Editing a minibinder against a bacterial epimerase/dehydratase

A leucine on an exposed beta strand marked the site, offering a binder both its backbone for hydrogen bonding and its side chain for packing. It belonged to the target, a bacterial NAD-dependent epimerase/dehydratase domain-containing protein. All structures and binding changes here were computed predictions, not experimental observations.

Target sequence: MEEEVLCDVELPVTSLRLPATYGPGDAQHRLYEYVRPMDDARPAVLIDERFAGWRWARGYVEDVAAAIALAAADERASGRVYNVAQREAYSETQWARMIANAHGWQGELLPVPPAMLPGSLRSDLDERQEYVVSSELIRDELGYEERVSLTEGLRRTIEWERANPPQGAEPDYEAQDRALAQLRDS

Starting minibinder, 66 residues: MEDEIMYAIIIQHEFGAIAIIPKDPDKEITDEEKENYKKGFDKIYQIKEVATYLINPKTGEVKKIK

Computed backbone of the complex, before any changes:
């Protein structure tokens, strides 16, 4: 399907399938939902259990930008479609634990049924879908390689989210405490 | 010689993004071309944004311009 859209062009193009991108300047604030409760020293962070095992292709913003520039500069990329991603596609739970480790937070990551989540934490997705891609082609053909370690990229992103919280994103900890109490009673 | 500046359309969607980079550095991607890509990908993804970026291939800088 993507190939059909990309193949219908009048000019030679290079096309890149980009990952879920994290890092300073992330307008989607992908890490904020983890960083904020960790900064507030919450004993637990709730995760929608439907997505806890869901694997995503991810990439740090500076490395993704470098991949774009690399493909733009190389004539071998003309007419090619590349994927850009870290080699490992971590589950959401694995990812949250890596964020916690980079942050220093030692609390619990708790997968819970979506009915127990406050509305601001529930996903409306009707169909479960992972997003896993292989970046071996861009690595093999163009020499792509990350320059920022996972730990360092996460640290920079945590610092940025602290300094740049999204507007109107105050967590409802009373609702989360009620959910945690329900888990203890089950 | 002068540094070559190139353009990309970056199409943000619910899982990630698509970057489309014309190999002709003298041609900026038109609003019509952006709309055509948006229409095509809107059939596959929930599109969050379509934007034009400048690429400096020598420095690796990529930044949004509209």
């Amino acid at each position: 399907m993507e190939e059909e859209v990309l193949c219908d062009v009048e000019l030679p193009v290079t096309s890149l399938r980009l990952p879920a991108t994290y890092g300073p300047g992330d307008a989607q604030h992908r890490l904020y939902e983890y960083v904020r409760p960790m900064d507030d020293a919450r004993p637990a962070v709730l995760i929608d259990e439907r997505f806890a095992g869901w694997r995503w292709a991810r990439g740090y913003v500076e490395d993704v930008a470098a991949a774009i520039a690399l493909a733009a500069a190389d004539e071998r990329a003309s007419g090619r479609v590349y994927n850009v991603a870290q080699r490992e596609a971590y589950s959401e739970t694995q990812w949250a634990r890596m964020i916690a480790n980079a942050h220093g937070w030692q609390g619990e990551l708790l997968p819970v049924p979506p009915a127990m989540l406050p509305g601001s934490l529930r996903s409306d997705l009707d169909e479960r879908q992972e997003y896993v891609v292989s970046s071996e082609l861009i690595r093999d053909e163009l020499g792509y390689e990350e320059r920022v370690s996972l730990t360092e990229g996460l640290r920079r992103t945590i610092e940025w989210e602290r300094a740049n919280p999204p507007q109107g994103a105050e967590p409802d900890y009373e609702a989360q405490d009620r959910a945690l109490a329900q888990l203890r009673d089950s | 010689m002068e540094d070559e500046i190139m353009y990309a359309i970056i199409i943000q969607h619910e899982f990630g993004a698509i970057a489309i980079i014309p190999k002709d550095p003298d041609k900026e991607i038109t609003d019509e071309e952006k709309e055509n890509y948006k229409k095509g990908f809107d059939k596959i993804y929930q599109i969050k944004e379509v934007a034009t970026y400048l690429i400096n291939p020598k420095t690796g800088e990529v930044k949004k311009i509209k």

At the start, the binder's second strand ran along that target strand, with binder Ala17, Ala19 and Ile21 making backbone hydrogen bonds to target Leu18, Leu16 and Thr14. Binder Lys23 continued the pairing to target Pro12. In the binder's helix, Phe41 and Tyr45 lay against the target's N-terminal segment.

The first trial combined A19L and P22F, both in the second strand, and was predicted to bind better. Binder Leu19 kept alanine's backbone bond and its packing against target Leu16 and Leu18, and also reached Ile68 on a target helix. Binder Pro22 had only grazed the target, whereas Phe22 rested on target Leu11 and Val13. Both side chains probably buried more nonpolar surface, though their contributions could not be separated. This became the working design.

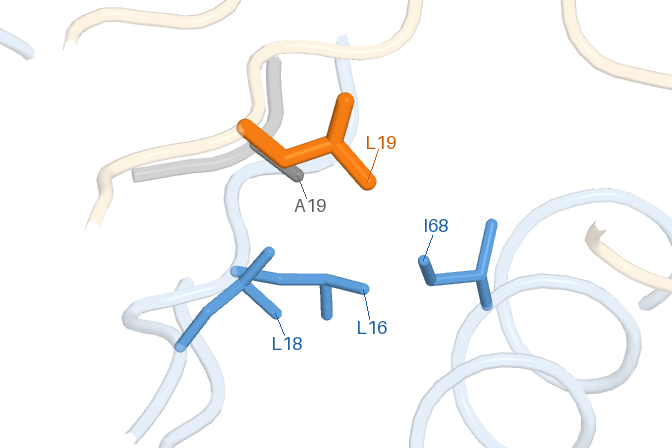
A19L beside target Leu16, Leu18 and Ile68, with the old side chain gray, the new one orange and target residues blue. Each close-up shows one of several predicted models, with close polar atoms joined by dashes; a bond that most other predictions lack is treated as absent in the text.

The second trial, E14L with V62I, was expected to hurt badly. In the binder loop before the pairing strand, Leu14 touched target Leu125 just as glutamate had. Ile62, in the binder's fourth strand, firmed up a marginal contact with target Ile68, while binder Ile55 lost its contact there. These modest exchanges did not explain so large a setback, and the edits were dropped.

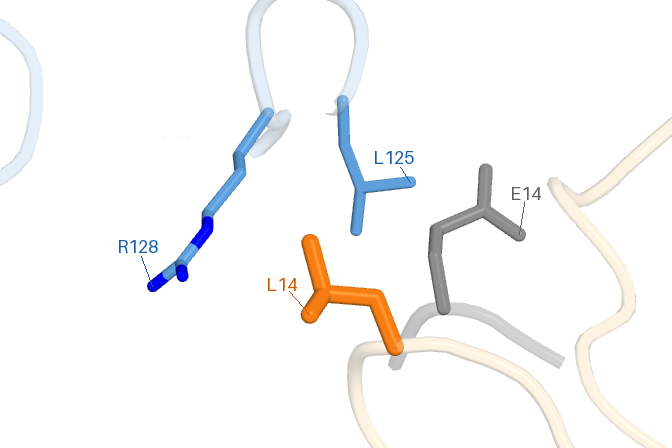
E14L with target Leu125 and Arg128.

H13M and G40W together made the design less likely to bind, by the model. His13, in the binder's first strand, had leaned on target Tyr131; methionine found no lasting partner, and binder Phe15 lost that tyrosine too. Trp40 in the binder's helix covered target Met1, Glu4 and Val5, where glycine had scarcely reached. That added surface apparently did not make up for the losses, and neither edit stayed.

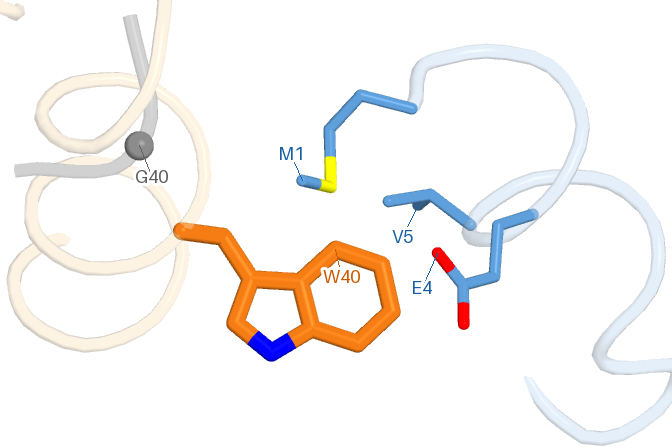
G40W with target Met1, Glu4 and Val5.

The fourth trial paired H13F with I18Y and was predicted to bind worse. Binder position 13 again gave up target Tyr131, this time for a backbone hydrogen bond to target Gln28. On the pairing strand, binder Tyr18 lay against target Ser15 and Arg17, where isoleucine had made little contact, but binder Ile20 and Ile21 each lost some packing. The larger ring may have disturbed the strand's seating. The working design stood.

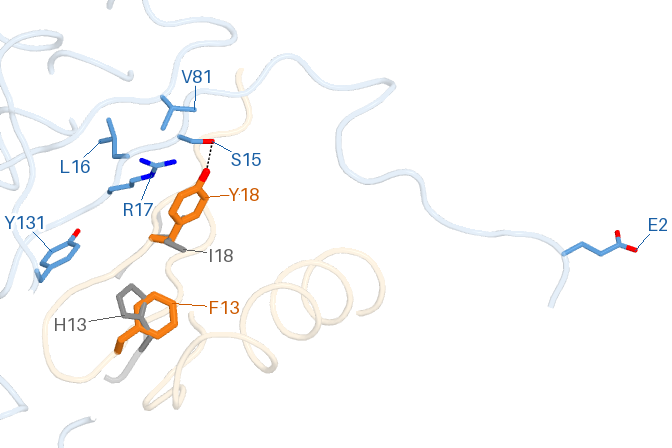
I18Y and H13F among target residues including Ser15, Arg17 and Tyr131.

Next came A17H with Y45H, a pair expected to hurt. Binder His17 preserved the backbone bond to target Leu18 but lost alanine's packing against it. In the binder's helix, Tyr45 had both touched and hydrogen-bonded to target Glu2, whereas the shorter histidine held no stable contact. Binder Phe15 also left target Trp56 and Tyr131. Either edit could have been responsible, and both were discarded.

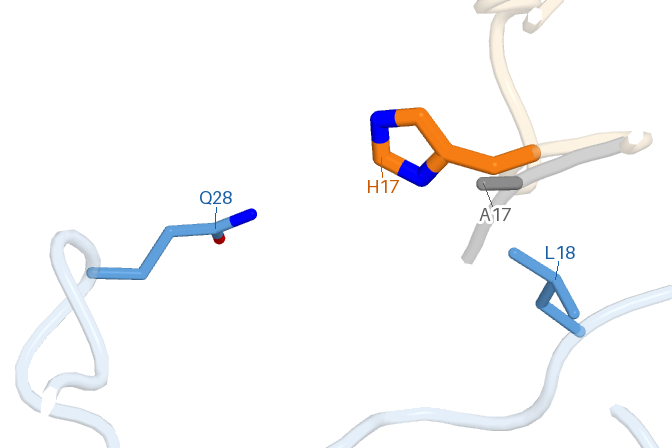
A17H with target Leu18 and Gln28.

With F15L and F22Y, the sixth trial was predicted to bind about as well as the working design. Binder Leu15 met the same target residues as phenylalanine had, Trp56, Gln129 and Tyr131, suggesting that this loop position did not need a ring. Binder Tyr22 retained target Val13 but let go of Leu11. The edits were not carried forward.

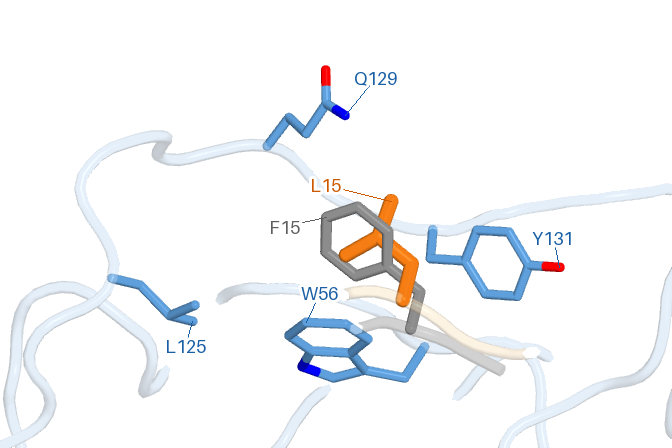
F15L with target Trp56, Leu125, Gln129 and Tyr131.

D24N and Y45L left the design far less likely to bind, by the model. Binder loop position 24 had no steady contact before or after. Binder Leu45, lacking tyrosine's hydroxyl, left target Glu2 for the nonpolar patch of Val61, Val64, Ala65 and Ile68. The binder shifted, and its Ile20 came off target Leu6 and Val13. A plausible local match may thus have cost packing elsewhere. The pair was rejected.

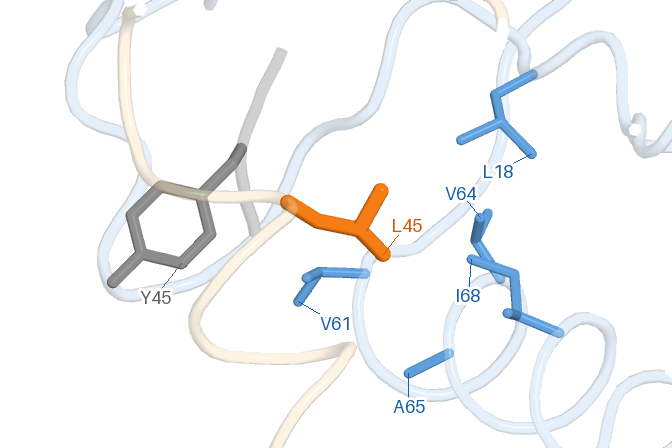
Y45L with target Leu18, Val61, Val64, Ala65 and Ile68, the old binder overlaid on the new pose.

The eighth trial, F15N with L19D, was predicted to bind much worse. Binder Asn15 lost phenylalanine's packing against target Trp56, Gln129 and Tyr131. Binder Asp19 formed a salt bridge with target Arg17, abandoning Leu16, Leu18 and Ile68. The strand slipped by one residue, so binder Ile18 and Ile20 now bonded to the backbones of target Leu18 and Leu16. The nonpolar patch probably could not accommodate a charge. Neither edit was kept.

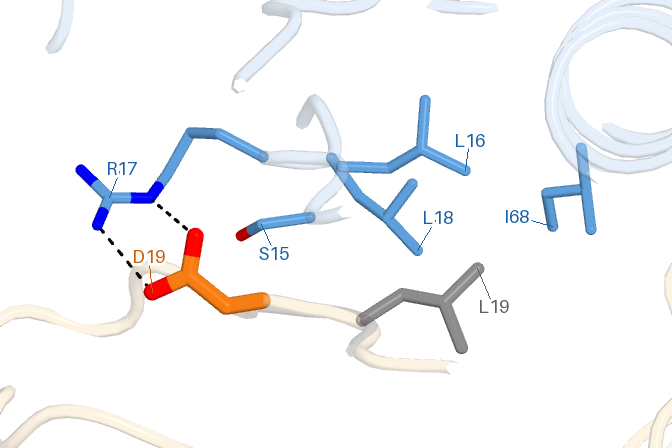
L19D with target Ser15, Leu16, Arg17, Leu18 and Ile68.

E14R plus Y37T was expected to hurt severely. Binder Arg14 traded contact with target Leu125 for packing against Asp126 and a hydrogen bond to its backbone. Binder helix position 37 only brushed target Val9 with either side chain. Binder Phe15 lost target Trp56, and the pairing strand shed some packing while gaining some. The contacts gave no clear account of the size of the drop, and the working design was retained.

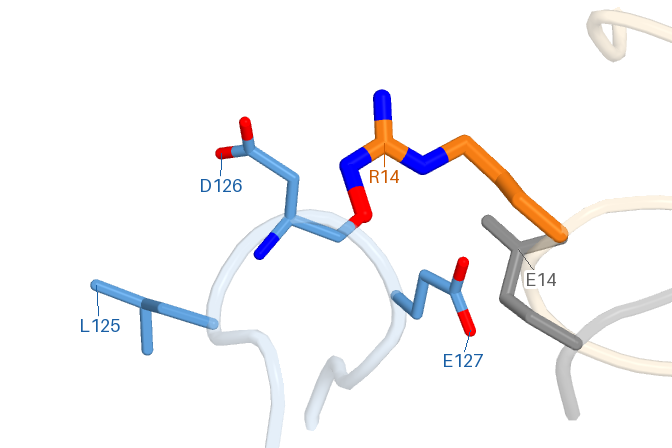
E14R with target Leu125, Asp126 and Glu127.

The tenth trial combined M1S and K48G and was predicted to bind better. Binder position 1 had no lasting contact in either form. In the loop after the binder's helix, Gly48 used its backbone to bond to target Gln28, which had also been lysine's partner. The binder settled into a different pose: its Ile29 met target Ala72 and Ala73, its Glu14 backbone bonded to target Arg30, and its Phe15 exchanged side-chain packing for a backbone bond with target Ala20.

The helix changed partners too. Binder Phe41 now sat on target Leu18, Val64, Ala65 and Ile68, and binder Tyr45 hydrogen-bonded to the backbone of target Gly23. Glycine's flexibility may have permitted this arrangement, but no variant isolated it. Both edits entered the working design.

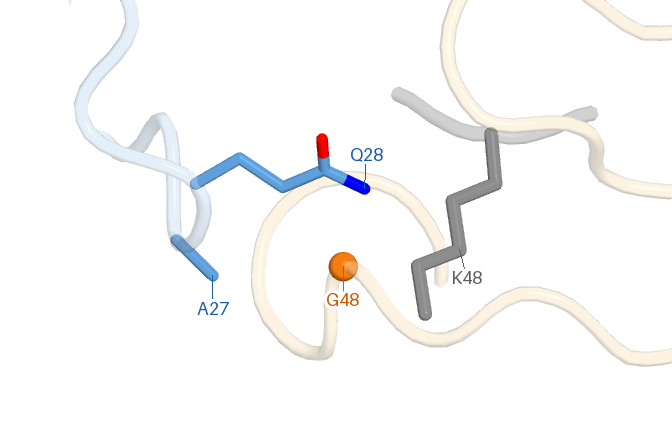
K48G with target Ala27 and Gln28, the old binder overlaid on the new pose.

F15D and A17I made binding less likely, by the model. Binder Asp15 lost the backbone bond to target Ala20 and found nothing in its place. Binder Ile17 kept both the bond and the packing that alanine had made with target Leu18. The shortened backbone pairing suggested aspartate as the cause, without clearing isoleucine. Both were set aside.

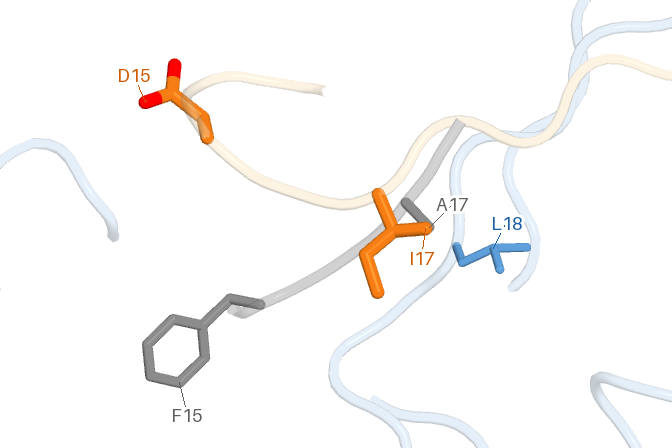
F15D and A17I with target Leu18, the old binder overlaid on the new pose.

The twelfth trial, E14D with K34H, was predicted to bind far worse. Binder Asp14 lost the backbone bond to target Arg30 and sat near target Glu127, where like charges would be expected to repel. In the binder's helix, position 34 moved from target Ala73 to Ala69. Preserving the charge at position 14 had not preserved its contact, and the pair was dropped.

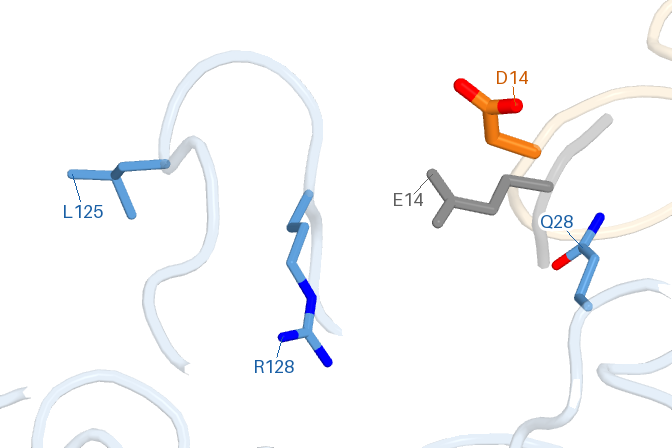
E14D with target Gln28, Leu125 and Arg128.

G16Y and I21V, both in the pairing strand, were expected to hurt. Binder Gly16 had lightly touched target Leu18, Pro19 and Ala20, while tyrosine reached target Tyr131. Binder Val21 kept isoleucine's backbone bond to target Thr14 and its contact with Ala72. Binder Gly48, however, lost its bond to target Gln28, perhaps because added bulk at position 16 altered the fit. The working design did not change.

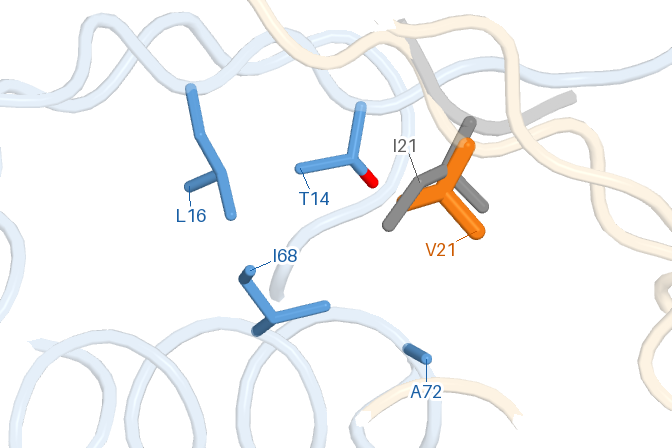
I21V with target Thr14, Leu16, Ile68 and Ala72.

After K34L and K38V, the design was much less likely to bind, by the model. These binder helix lysines had lain across target Ala73, Ala65 and Ala69, and neither replacement held a contact. The binder moved, losing its Ile29 packing and the bond from its Glu14 to target Arg30. Lysine's long hydrocarbon stem probably reached this flat alanine surface where shorter, branched side chains did not. The edits were rejected.

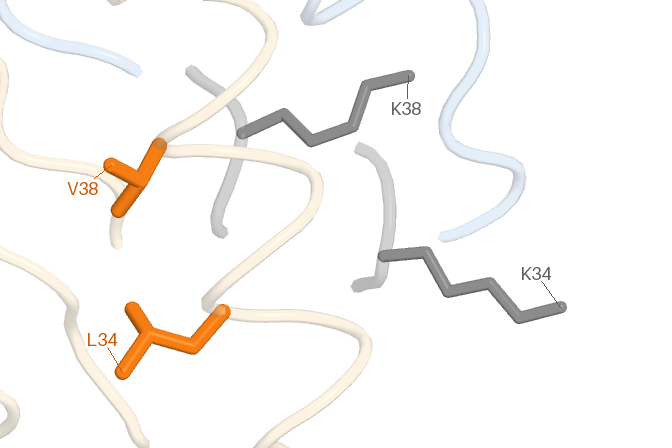
K38V and K34L, the old binder overlaid on the new pose, with no target residue near enough to draw.

The fifteenth trial joined E14T to F41H and was predicted to bind much worse. Binder His41 left the hydrophobic patch around target Leu18 and Ile68, which phenylalanine had covered, and lay against target Glu2. Binder Thr14 lost the bond to target Arg30. As the pose changed, binder Phe15 and Ile29 lost contacts too. The more polar ring likely suited that patch poorly, although every trial altering Glu14 had also fared badly. Neither edit stayed.

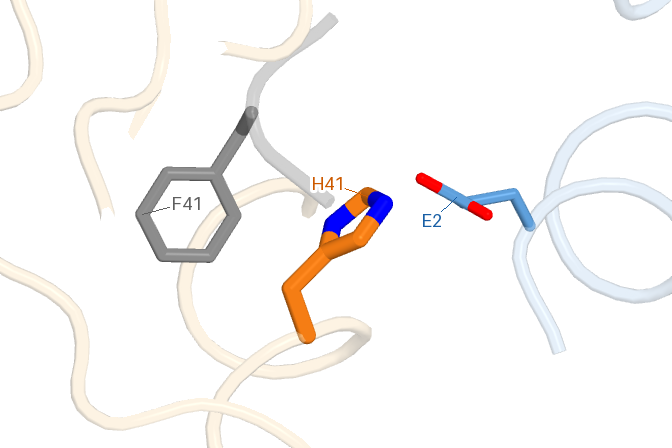
F41H with target Glu2, the old binder overlaid on the new pose.

G16K with K23F was expected to hurt. Binder Lys16 reached target Tyr131, as tyrosine had. Binder Phe23 kept the backbone bond to target Pro12 and the surrounding packing, but could not replace lysine's hydrogen bonds to the backbones of target Ala71, Ala72 and Asp74. The lysine amine had probably capped the carbonyls at the end of that target helix. The pair was discarded.

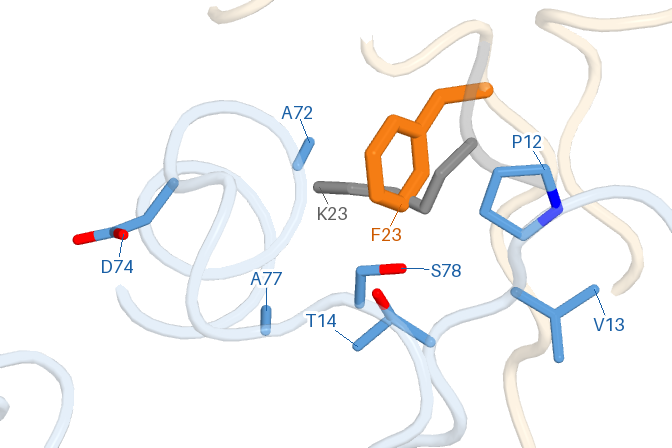
K23F among target residues including Pro12, Val13, Ala72, Asp74 and Ser78.

E4L and K34N left predicted binding essentially unchanged. Binder loop position 4 remained without a steady contact. Binder Asn34 exchanged target Ala73 for Ala69, touching it and hydrogen-bonding to its backbone. Lysine therefore seemed replaceable here, which pointed toward E14D and K38V in the earlier losses, though histidine and leucine at 34 might have carried costs of their own. These edits were not adopted.

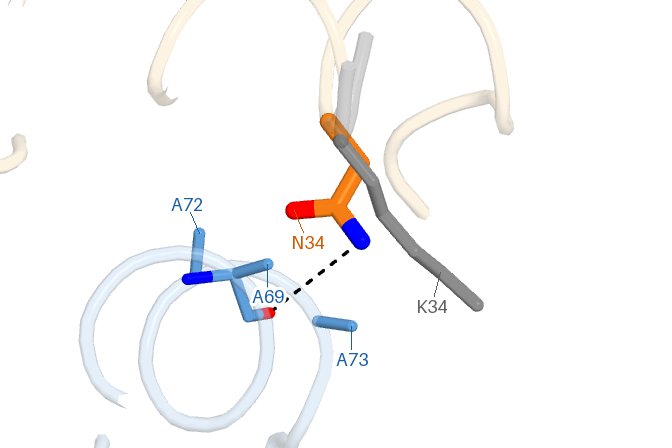
K34N with target Ala69, Ala72 and Ala73.

The best design overall came from the tenth trial, carried M1S, A19L, P22F and K48G, and was predicted to bind far better than the start, with a confidently modelled interface.

Final sequence: SEDEIMYAIIIQHEFGAILIIFKDPDKEITDEEKENYKKGFDKIYQIGEVATYLINPKTGEVKKIK

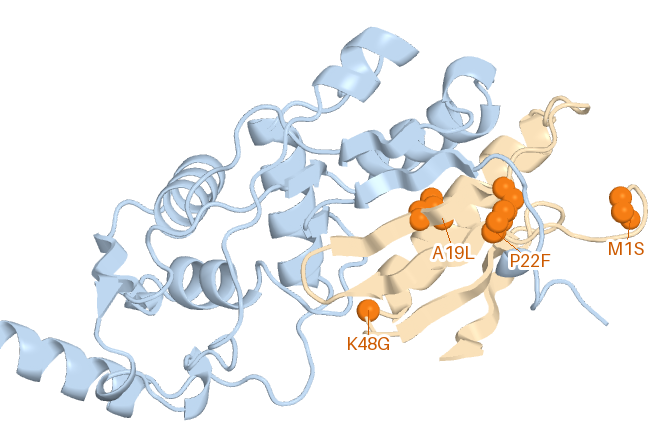
The whole final complex, with the target pale blue, the binder pale orange and side chains that differ from the start as orange spheres.

The predictions favored a binder that extended the target's sheet, pairing binder positions 15, 17, 19, 21 and 23 with target Ala20, Leu18, Leu16, Thr14 and Pro12. Along that binder strand, they favored small residues at 16 and 17, leucine at 19 reaching target Ile68, isoleucine at 21 against target Ala72, phenylalanine at 22 over target Leu11 and Val13, and lysine at 23 to cap the target helix. A second set of binder contacts came from Ile29 and the long Lys38 on the target's helical alanines, Phe41 on the hydrophobic patch, and Tyr45 and Gly48 hydrogen-bonding to the target loop from Gly23 to Gln28.

The predictions disfavored designs that replaced binder Glu14 or His13, put polar residues at 15 or 41, introduced a negative charge at 19, or shortened the side chains at 38 or 45. Because edits always came in pairs, each of these preferences remained an inference. Throughout, a new local contact was seldom expected to help when it came at the expense of the strand's register or packing.